Scientist: The target is a TfoX N-terminal domain-containing protein from Pseudomonadota: MAHADEEALKRLLPLLRQLRDIKGLREMKPGIFYLKGSAFIHFHDENGALIADLKKAGGSGFDRYPVDQPPGQRKLVDDAKRRVAKLDED

The starting binder is a nanobody, with each chain numbered sequentially: EVKLVESGGGLVQPGGSLRLSCAASGRTSGIEFMGWYRQTPGKQRDLVAGIFSDGNTEYGDSVKGRFTISRDNTKNTVYLQMNSLKPEDTAVYYCAALKDGPDSPLFKKYWGQGTQVTVSS

Folding the sequences together gives this model.
């Protein structure tokens, strides 16, 4: 049970709305965001805890963010914005 | 399990045009994105153009207005029309496909072997 289900994503709607406002991200499925043809953010459920994976700015892989509570949600949004801006620099 | 075959590269003068093709074969169901990346020696592969399963397209800043991505009715072949070519476009062009999403254990990115595009007078 890796991907967050529909009910979990409903609980995250305020967070998802903020992510949808980040220019350059394309949400191909609810809660799955792409940047420049690569998976950038997705969510999963680990024994009832909601976790976001955010693509690392350098190298491969994802950083994990607990997003059940507002502070984790804010950190995810802030870090996502910084990484989008960094990856869009020419 | 998915095979990508590029064609259409070659040598062209500045201002010229080329059309690249990429055909996907094998287990092509679930492809969410197909696109073109390019690479020069010593640098990472950069997105040139891509098309998502819903038809939305994306372009790198340096090629907007000059390149156009399209696909055939089966959605298994994508084309890159490259107009107004510049020496800076010289690179190996790779086709890529993303099968499934990161929410699936089958999620995988596939690459072609690359086709050389050289823009030189």
């Amino acid at each position: 049970m890796a991907h967050a289900d529909e009910e979990a994503l409903k609980r995250l709607l305020p967070l998802l709305r903020q992510l949808r406002d980040i220019k350059g991200l394309r949400e191909m499925k609810p809660g799955i965001f792409y940047l420049k043809g690569s998976a950038f953010i997705h969510f999963h459920d680990e024994n009832g805890a909601l976790i976001a994976d955010l693509k690392k700015a350098g190298g491969s892989g994802f950083d994990r963010y607990p997003v059940d509570q507002p502070p984790g949600q804010r950190k995810l949004v802030d870090d996502a914005k910084r990484r989008v801006a960094k990856l869009d620099e020419d | 399990e998915v095979k990508l075959v590029e064609s259409g590269g070659g040598l062209v003068q500045p201002g010229g045009s080329l059309r690249l093709s990429c055909a996907a074969s094998g287990r092509t169901s679930g492809i969410e994105f197909m696109g073109w990346y390019r690479q020069t020696p010593g640098k990472q592969r950069d997105l040139v153009a891509g098309i998502f399963s819903d038809g939305n397209t994306e372009y790198g800043d340096s090629v907007k207005g000059r390149f156009t991505i399209s696909r055939d009715n089966t959605k298994n072949t994508v084309y890159l029309q490259m107009n107004s070519l510049k020496p800076e476009d010289t690179a190996v062009y790779y086709c890529a496909a993303l099968k499934d999403g990161p929410d699936s254990p089958l999620f995988k990115k596939y690459w072609g072997q690359g086709t050389q595009v050289t823009v030189s007078s």

All structures and binding effects here are computed, not measured.

Are N56D and P102G together likely to make the binder stickier?

Colleague: Yes, likely far stickier, so this mutant becomes the incumbent, on which we build. In CDR2, Asn56 rests against target Arg26, and Asp56 turns that into a salt bridge. In CDR3, Pro102 touches target Ile32, Ala39 and His42, while Gly102 has no lasting partner. The pose shifts: some CDR1 and CDR2 packing goes, but binder Leu98, Asp100 and Pro105 reach target Gly37, Lys29 and His3, respectively. Charge pairing and a freer loop may both help.

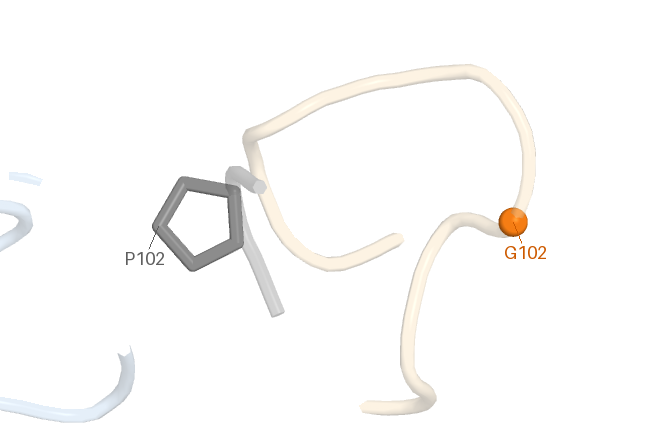
P102G, with the old binder laid onto the new pose; close-ups show old side chains gray, new ones orange and any target residues blue. Each close-up shows one of several predicted models, with close polar atoms joined by dashes; only those that persist from model to model count as bonds in the text.

Scientist: Suppose F52M and L98I are introduced. What happens to binding?

Colleague: It probably weakens greatly. Binder Phe52 lies against target Arg26 and Met28, and binder Leu98 against target Tyr34 and Gly37. The mutant cannot be placed reliably, so its contacts are unknown. Losing a flat ring or moving a branch point could spoil the fit.

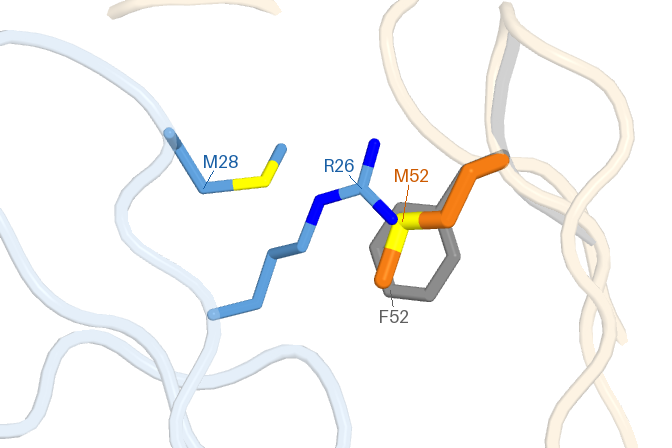
F52M laid onto the earlier pose, with target Arg26 and Met28.

Scientist: Would L106F tighten or loosen the grip?

Colleague: Loosen it, by prediction. Leu106 in CDR3 sits against target Ala39 and His42. Phenylalanine keeps both and adds target Ile32, while binder Leu98 gains target Met28. The contacts don't explain the loss: touching more is not necessarily better.

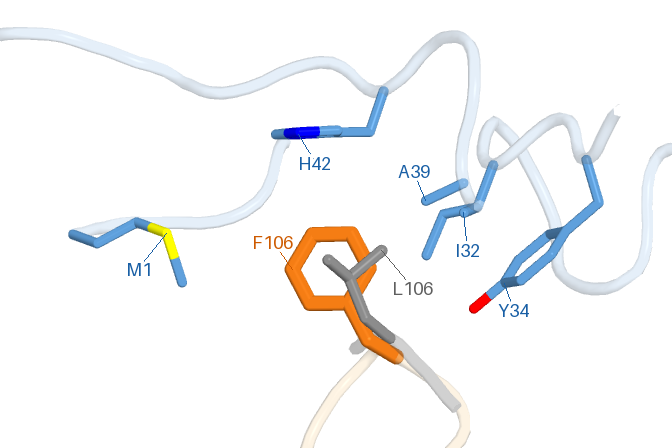
L106F, with target Ile32, Tyr34, Ala39 and His42.

Scientist: What's the likely effect of F107Y with K109N?

Colleague: Likely a large loss in binding. In CDR3, Phe107 nestles against target Met28, Lys29 and Tyr34, with a backbone hydrogen bond to that tyrosine. Binder Lys109 hydrogen-bonds to the backbone of target Gly37. No dependable pose emerges for the mutant. The added hydroxyl may fit poorly, or asparagine may lack lysine's reach.

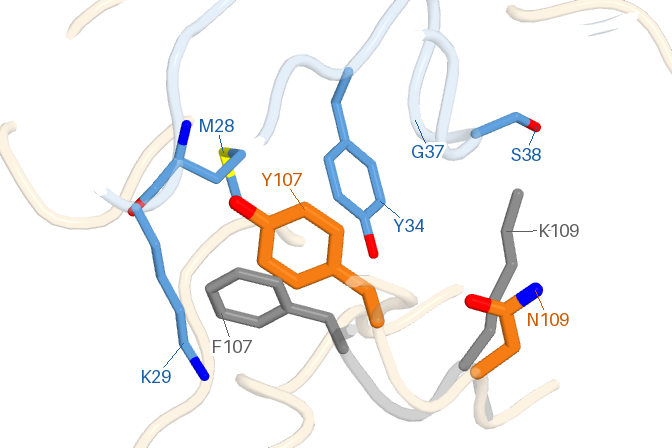
F107Y and K109N laid onto the earlier pose, with target Met28, Lys29, Tyr34 and Gly37.

Scientist: Do L106I and K109R favour binding or disfavour it?

Colleague: They are predicted to disfavour it strongly. With the mutant's placement uncertain, I can't say whether binder position 106 still meets target Ala39 and His42, or 109 target Gly37. Both mutations preserve chemical character, which suggests shape matters in at least one place.

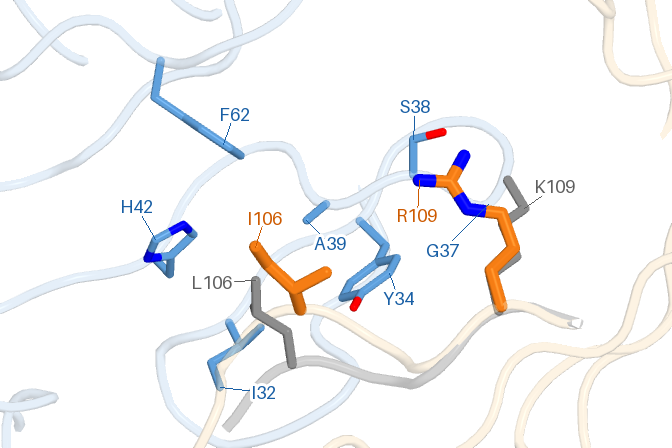
L106I and K109R laid onto the earlier pose, with target Gly37, Ser38, Ala39 and His42.

Scientist: Is L98Y something I'd regret ordering, binding-wise?

Colleague: Probably; predicted binding gets far worse. Leu98 in CDR3 fits against target Tyr34 and Gly37, whereas tyrosine yields no convincing complex. Packing against glycine means approaching the backbone closely, perhaps leaving no room for a ring.

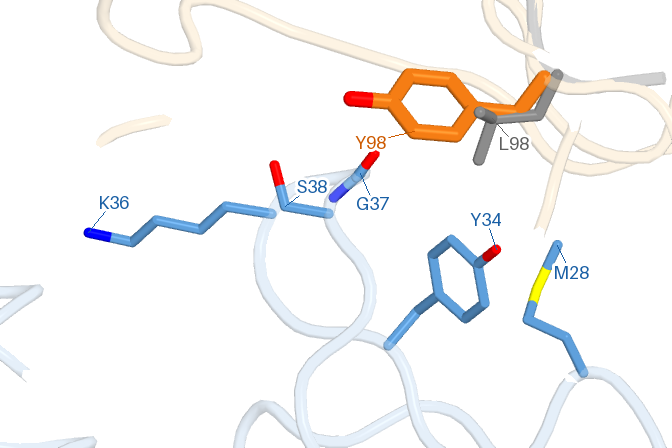
L98Y laid onto the earlier pose, with target Met28, Tyr34 and Gly37.

Scientist: Is F107W likely to make the binder stickier?

Colleague: No, likely far less sticky. The binder adopts a different pose, its residue 107 leaving target Met28, Lys29 and Tyr34 for Pro66, Gln69, Pro71 and Gly72. The larger indole may not fit where phenylalanine does.

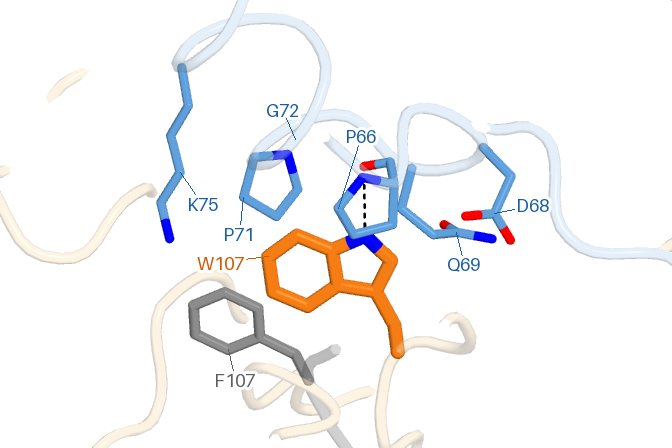
F107W, with the old binder laid onto the new pose, beside target Pro66, Gln69, Pro71 and Gly72.

Scientist: Suppose S104D and F107P go in. What happens?

Colleague: Binding probably weakens sharply. In CDR3, Ser104 makes a backbone hydrogen bond to target Lys29, and Phe107 one to target Tyr34; the mutant has no trustworthy pose. Proline lacks both an aromatic ring and a backbone NH, which could matter, though this pair cannot assign blame.

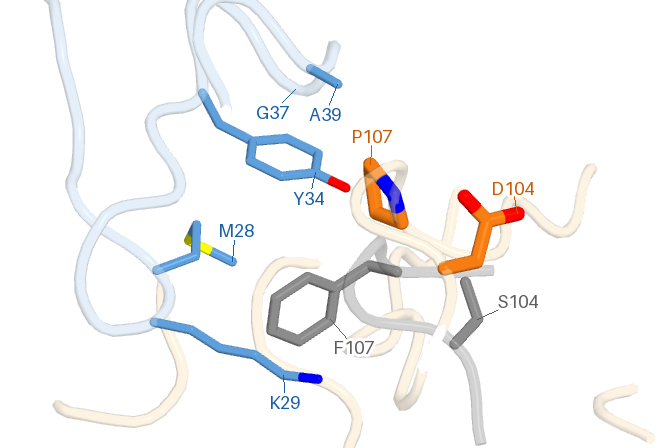
F107P and S104D laid onto the earlier pose, with target Met28, Lys29 and Tyr34.

Scientist: Would S104D alone tighten or loosen the grip?

Colleague: Tighten it, the prediction says, and it joins the incumbent. That points to F107P as the previous mutant's problem. Binder Asp104 loses serine's backbone bond and only grazes target Lys29, so contacts don't explain the gain. Longer-range attraction to that lysine is one possibility.

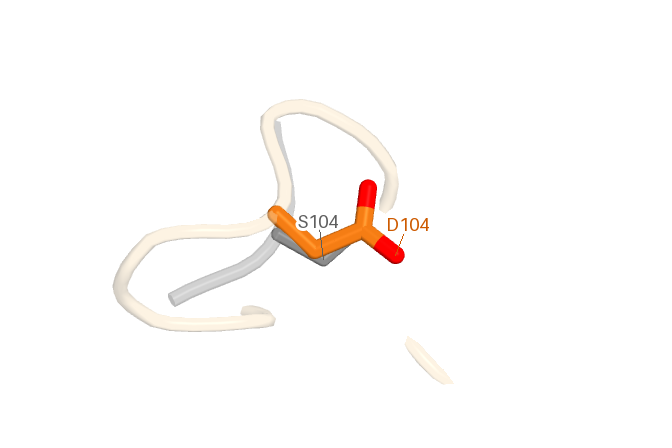
S104D, with no target residue close enough to draw.

Scientist: What's the likely effect of E32R with P105S?

Colleague: Likely a loss in binding. Position 32 in CDR1 only brushes target Met28 either way. In CDR3, Ser105 keeps proline's backbone bond to target Lys29 but loses its packing against target His3. Nearby loop residues gain contacts, apparently without compensating. Proline's rigidity may matter, or the added positive charge may suit this basic patch poorly.

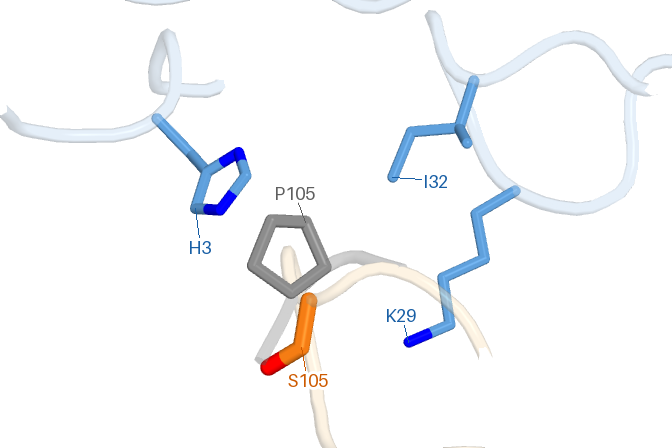
P105S, with target His3, Lys29 and Ile32.

Scientist: Do L106S and F107I favour binding or disfavour it?

Colleague: They disfavour it heavily, as modelled. Binder Leu106 and Phe107 together cover target Ala39, His42, Met28, Lys29 and Tyr34, and the mutant finds no reliable seat. Shrinking both plausibly removes too much hydrophobic surface.

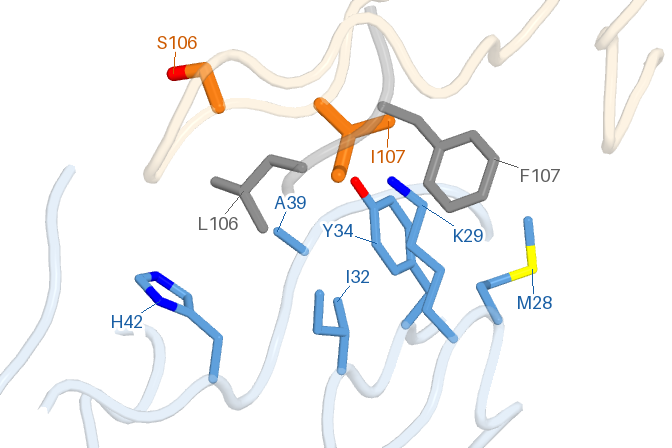
F107I and L106S laid onto the earlier pose, with target Met28, Tyr34, Ala39 and His42.

Scientist: Would I regret ordering S53G with G102P?

Colleague: Not really; predicted binding is about unchanged, and the incumbent stays. Neither binder position holds a steady contact before or after, though binder Leu98 gains target Met28. Restoring proline without evident cost hints that N56D mattered more in the first mutant, but the background differs now.

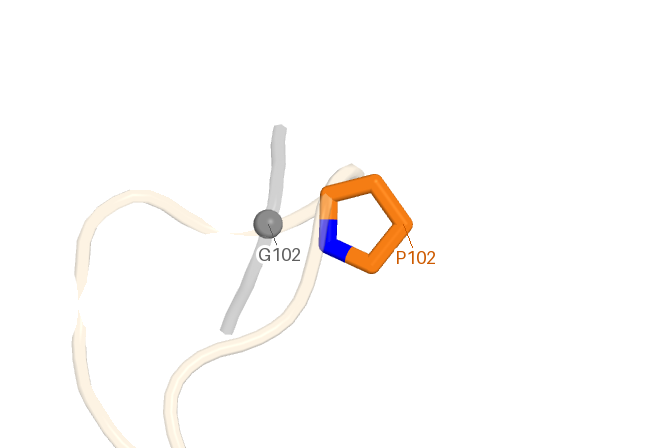
G102P, with no target residue close enough to draw.

Scientist: Are F52Y and E58Y likely to make the binder stickier?

Colleague: No, likely less sticky. In CDR2, Tyr52 keeps phenylalanine's contacts with target Arg26 and Met28. Binder Glu58 skims target Lys36 and Gly37, and Tyr58 only the lysine. These small differences explain little, though removing a negative charge near lysine could hurt.

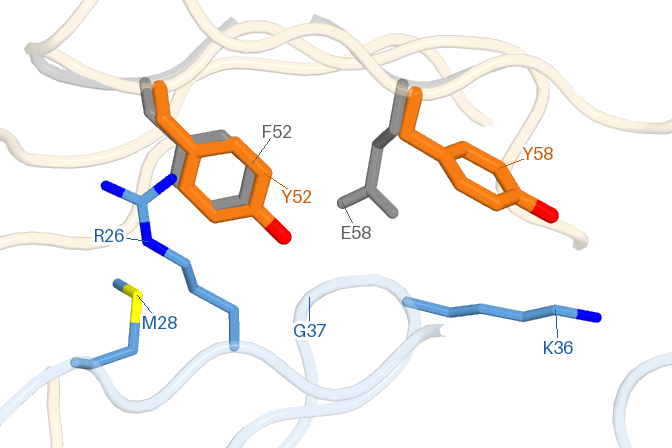
F52Y and E58Y, with target Arg26, Met28, Lys36 and Gly37.

Scientist: Suppose D100Y and F107R are introduced. How does binding respond?

Colleague: It probably weakens a great deal. Binder Asp100 forms a salt bridge with target Lys29, which binder Phe107 also touches. The mutant's pose is unresolved, but removing an acid and adding a positive charge could both be costly beside that lysine.

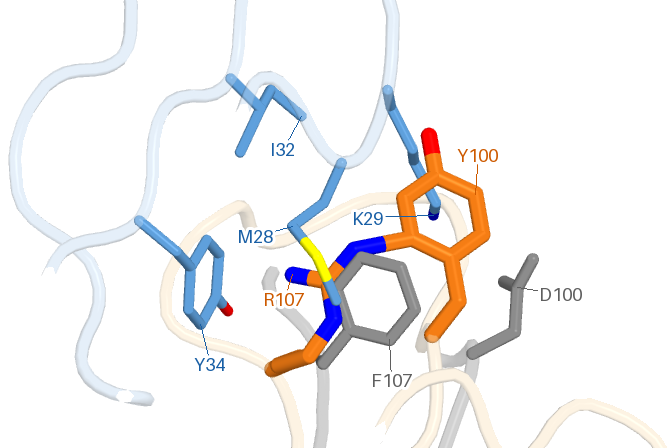
F107R and D100Y laid onto the earlier pose, with target Met28, Lys29 and Tyr34.

Scientist: Would S29D with F33W tighten or loosen the grip?

Colleague: Likely tighten it, and both join the incumbent. In CDR1, Phe33 hardly reaches target Met28 and Gly37, whereas Trp33 settles against Gly37. Binder Leu98 also gains target Met28. Binder position 29 has no stable contact either way. The broader ring may fill a gap, but the added negative charge could contribute from a distance.

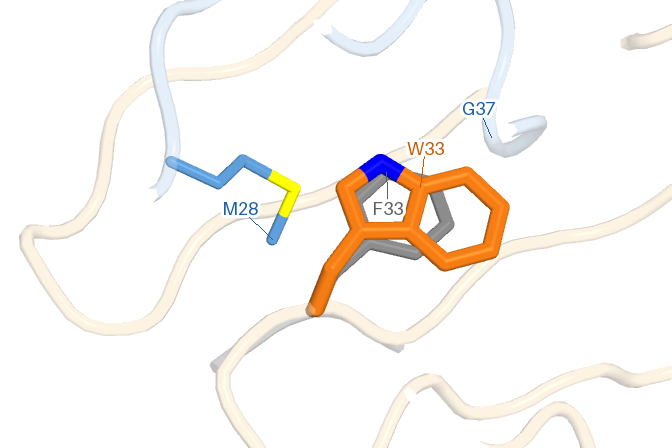
F33W, with target Met28 and Gly37.

Scientist: What's the likely effect of G101L with K109Q?

Colleague: Likely a large loss. Binder Lys109 hydrogen-bonds to the target's Gly37 backbone and Ser38, while glutamine merely grazes Gly37. Binder Leu101 loses glycine's faint contact with target Lys29. The missing hydrogen bonds are a plausible cause, though the loop may also need glycine's flexibility.

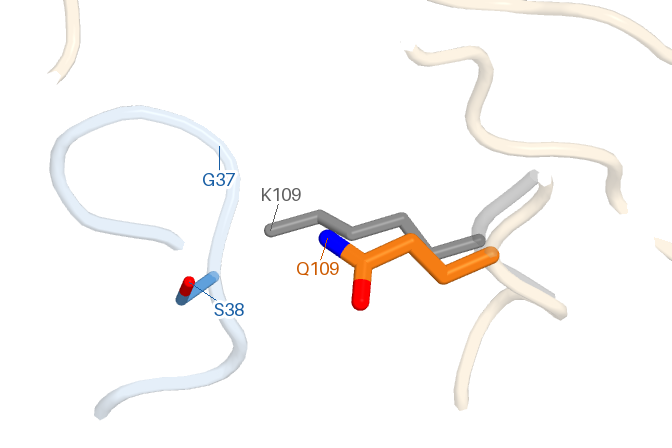
K109Q, with target Gly37 and Ser38.

Scientist: Which design comes out best overall?

Colleague: The one carrying S29D, F33W, N56D, P102G and S104D, predicted to bind far better than the start, with a confidently modelled interface: EVKLVESGGGLVQPGGSLRLSCAASGRTDGIEWMGWYRQTPGKQRDLVAGIFSDGDTEYGDSVKGRFTISRDNTKNTVYLQMNSLKPEDTAVYYCAALKDGGDDPLFKKYWGQGTQVTVSS

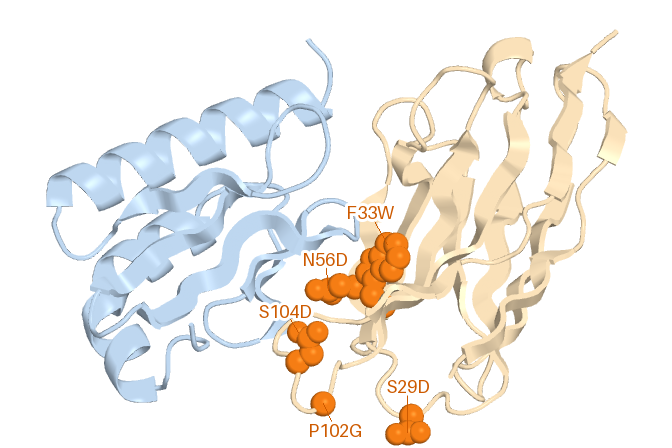
The final complex, target pale blue and binder pale orange, with side chains that differ from the start as orange spheres.

Scientist: What does this target want from a binder?

Colleague: The predictions favour closely fitted hydrophobic side chains in CDR3: Leu98 and Phe107 against target Met28 and Tyr34, Leu106 against target Ala39 and His42, and Pro105 against target His3. Around these they favour acids, with binder Asp54 and Asp56 pairing with target Arg26, binder Asp100 with target Lys29, and binder Asp104 nearby. Binder Phe52 also lays its ring against target Arg26. The target's Lys36 to Ser38 stretch takes packing from binder Trp33 and Leu47, and hydrogen bonds from binder Tyr37 and Lys109.

They argue against larger rings at binder positions 98, 106 and 107. Every mutant replacing Phe107 or Lys109 fares far worse, and every one removing an acid loses ground, although most carry a second mutation that may share the blame.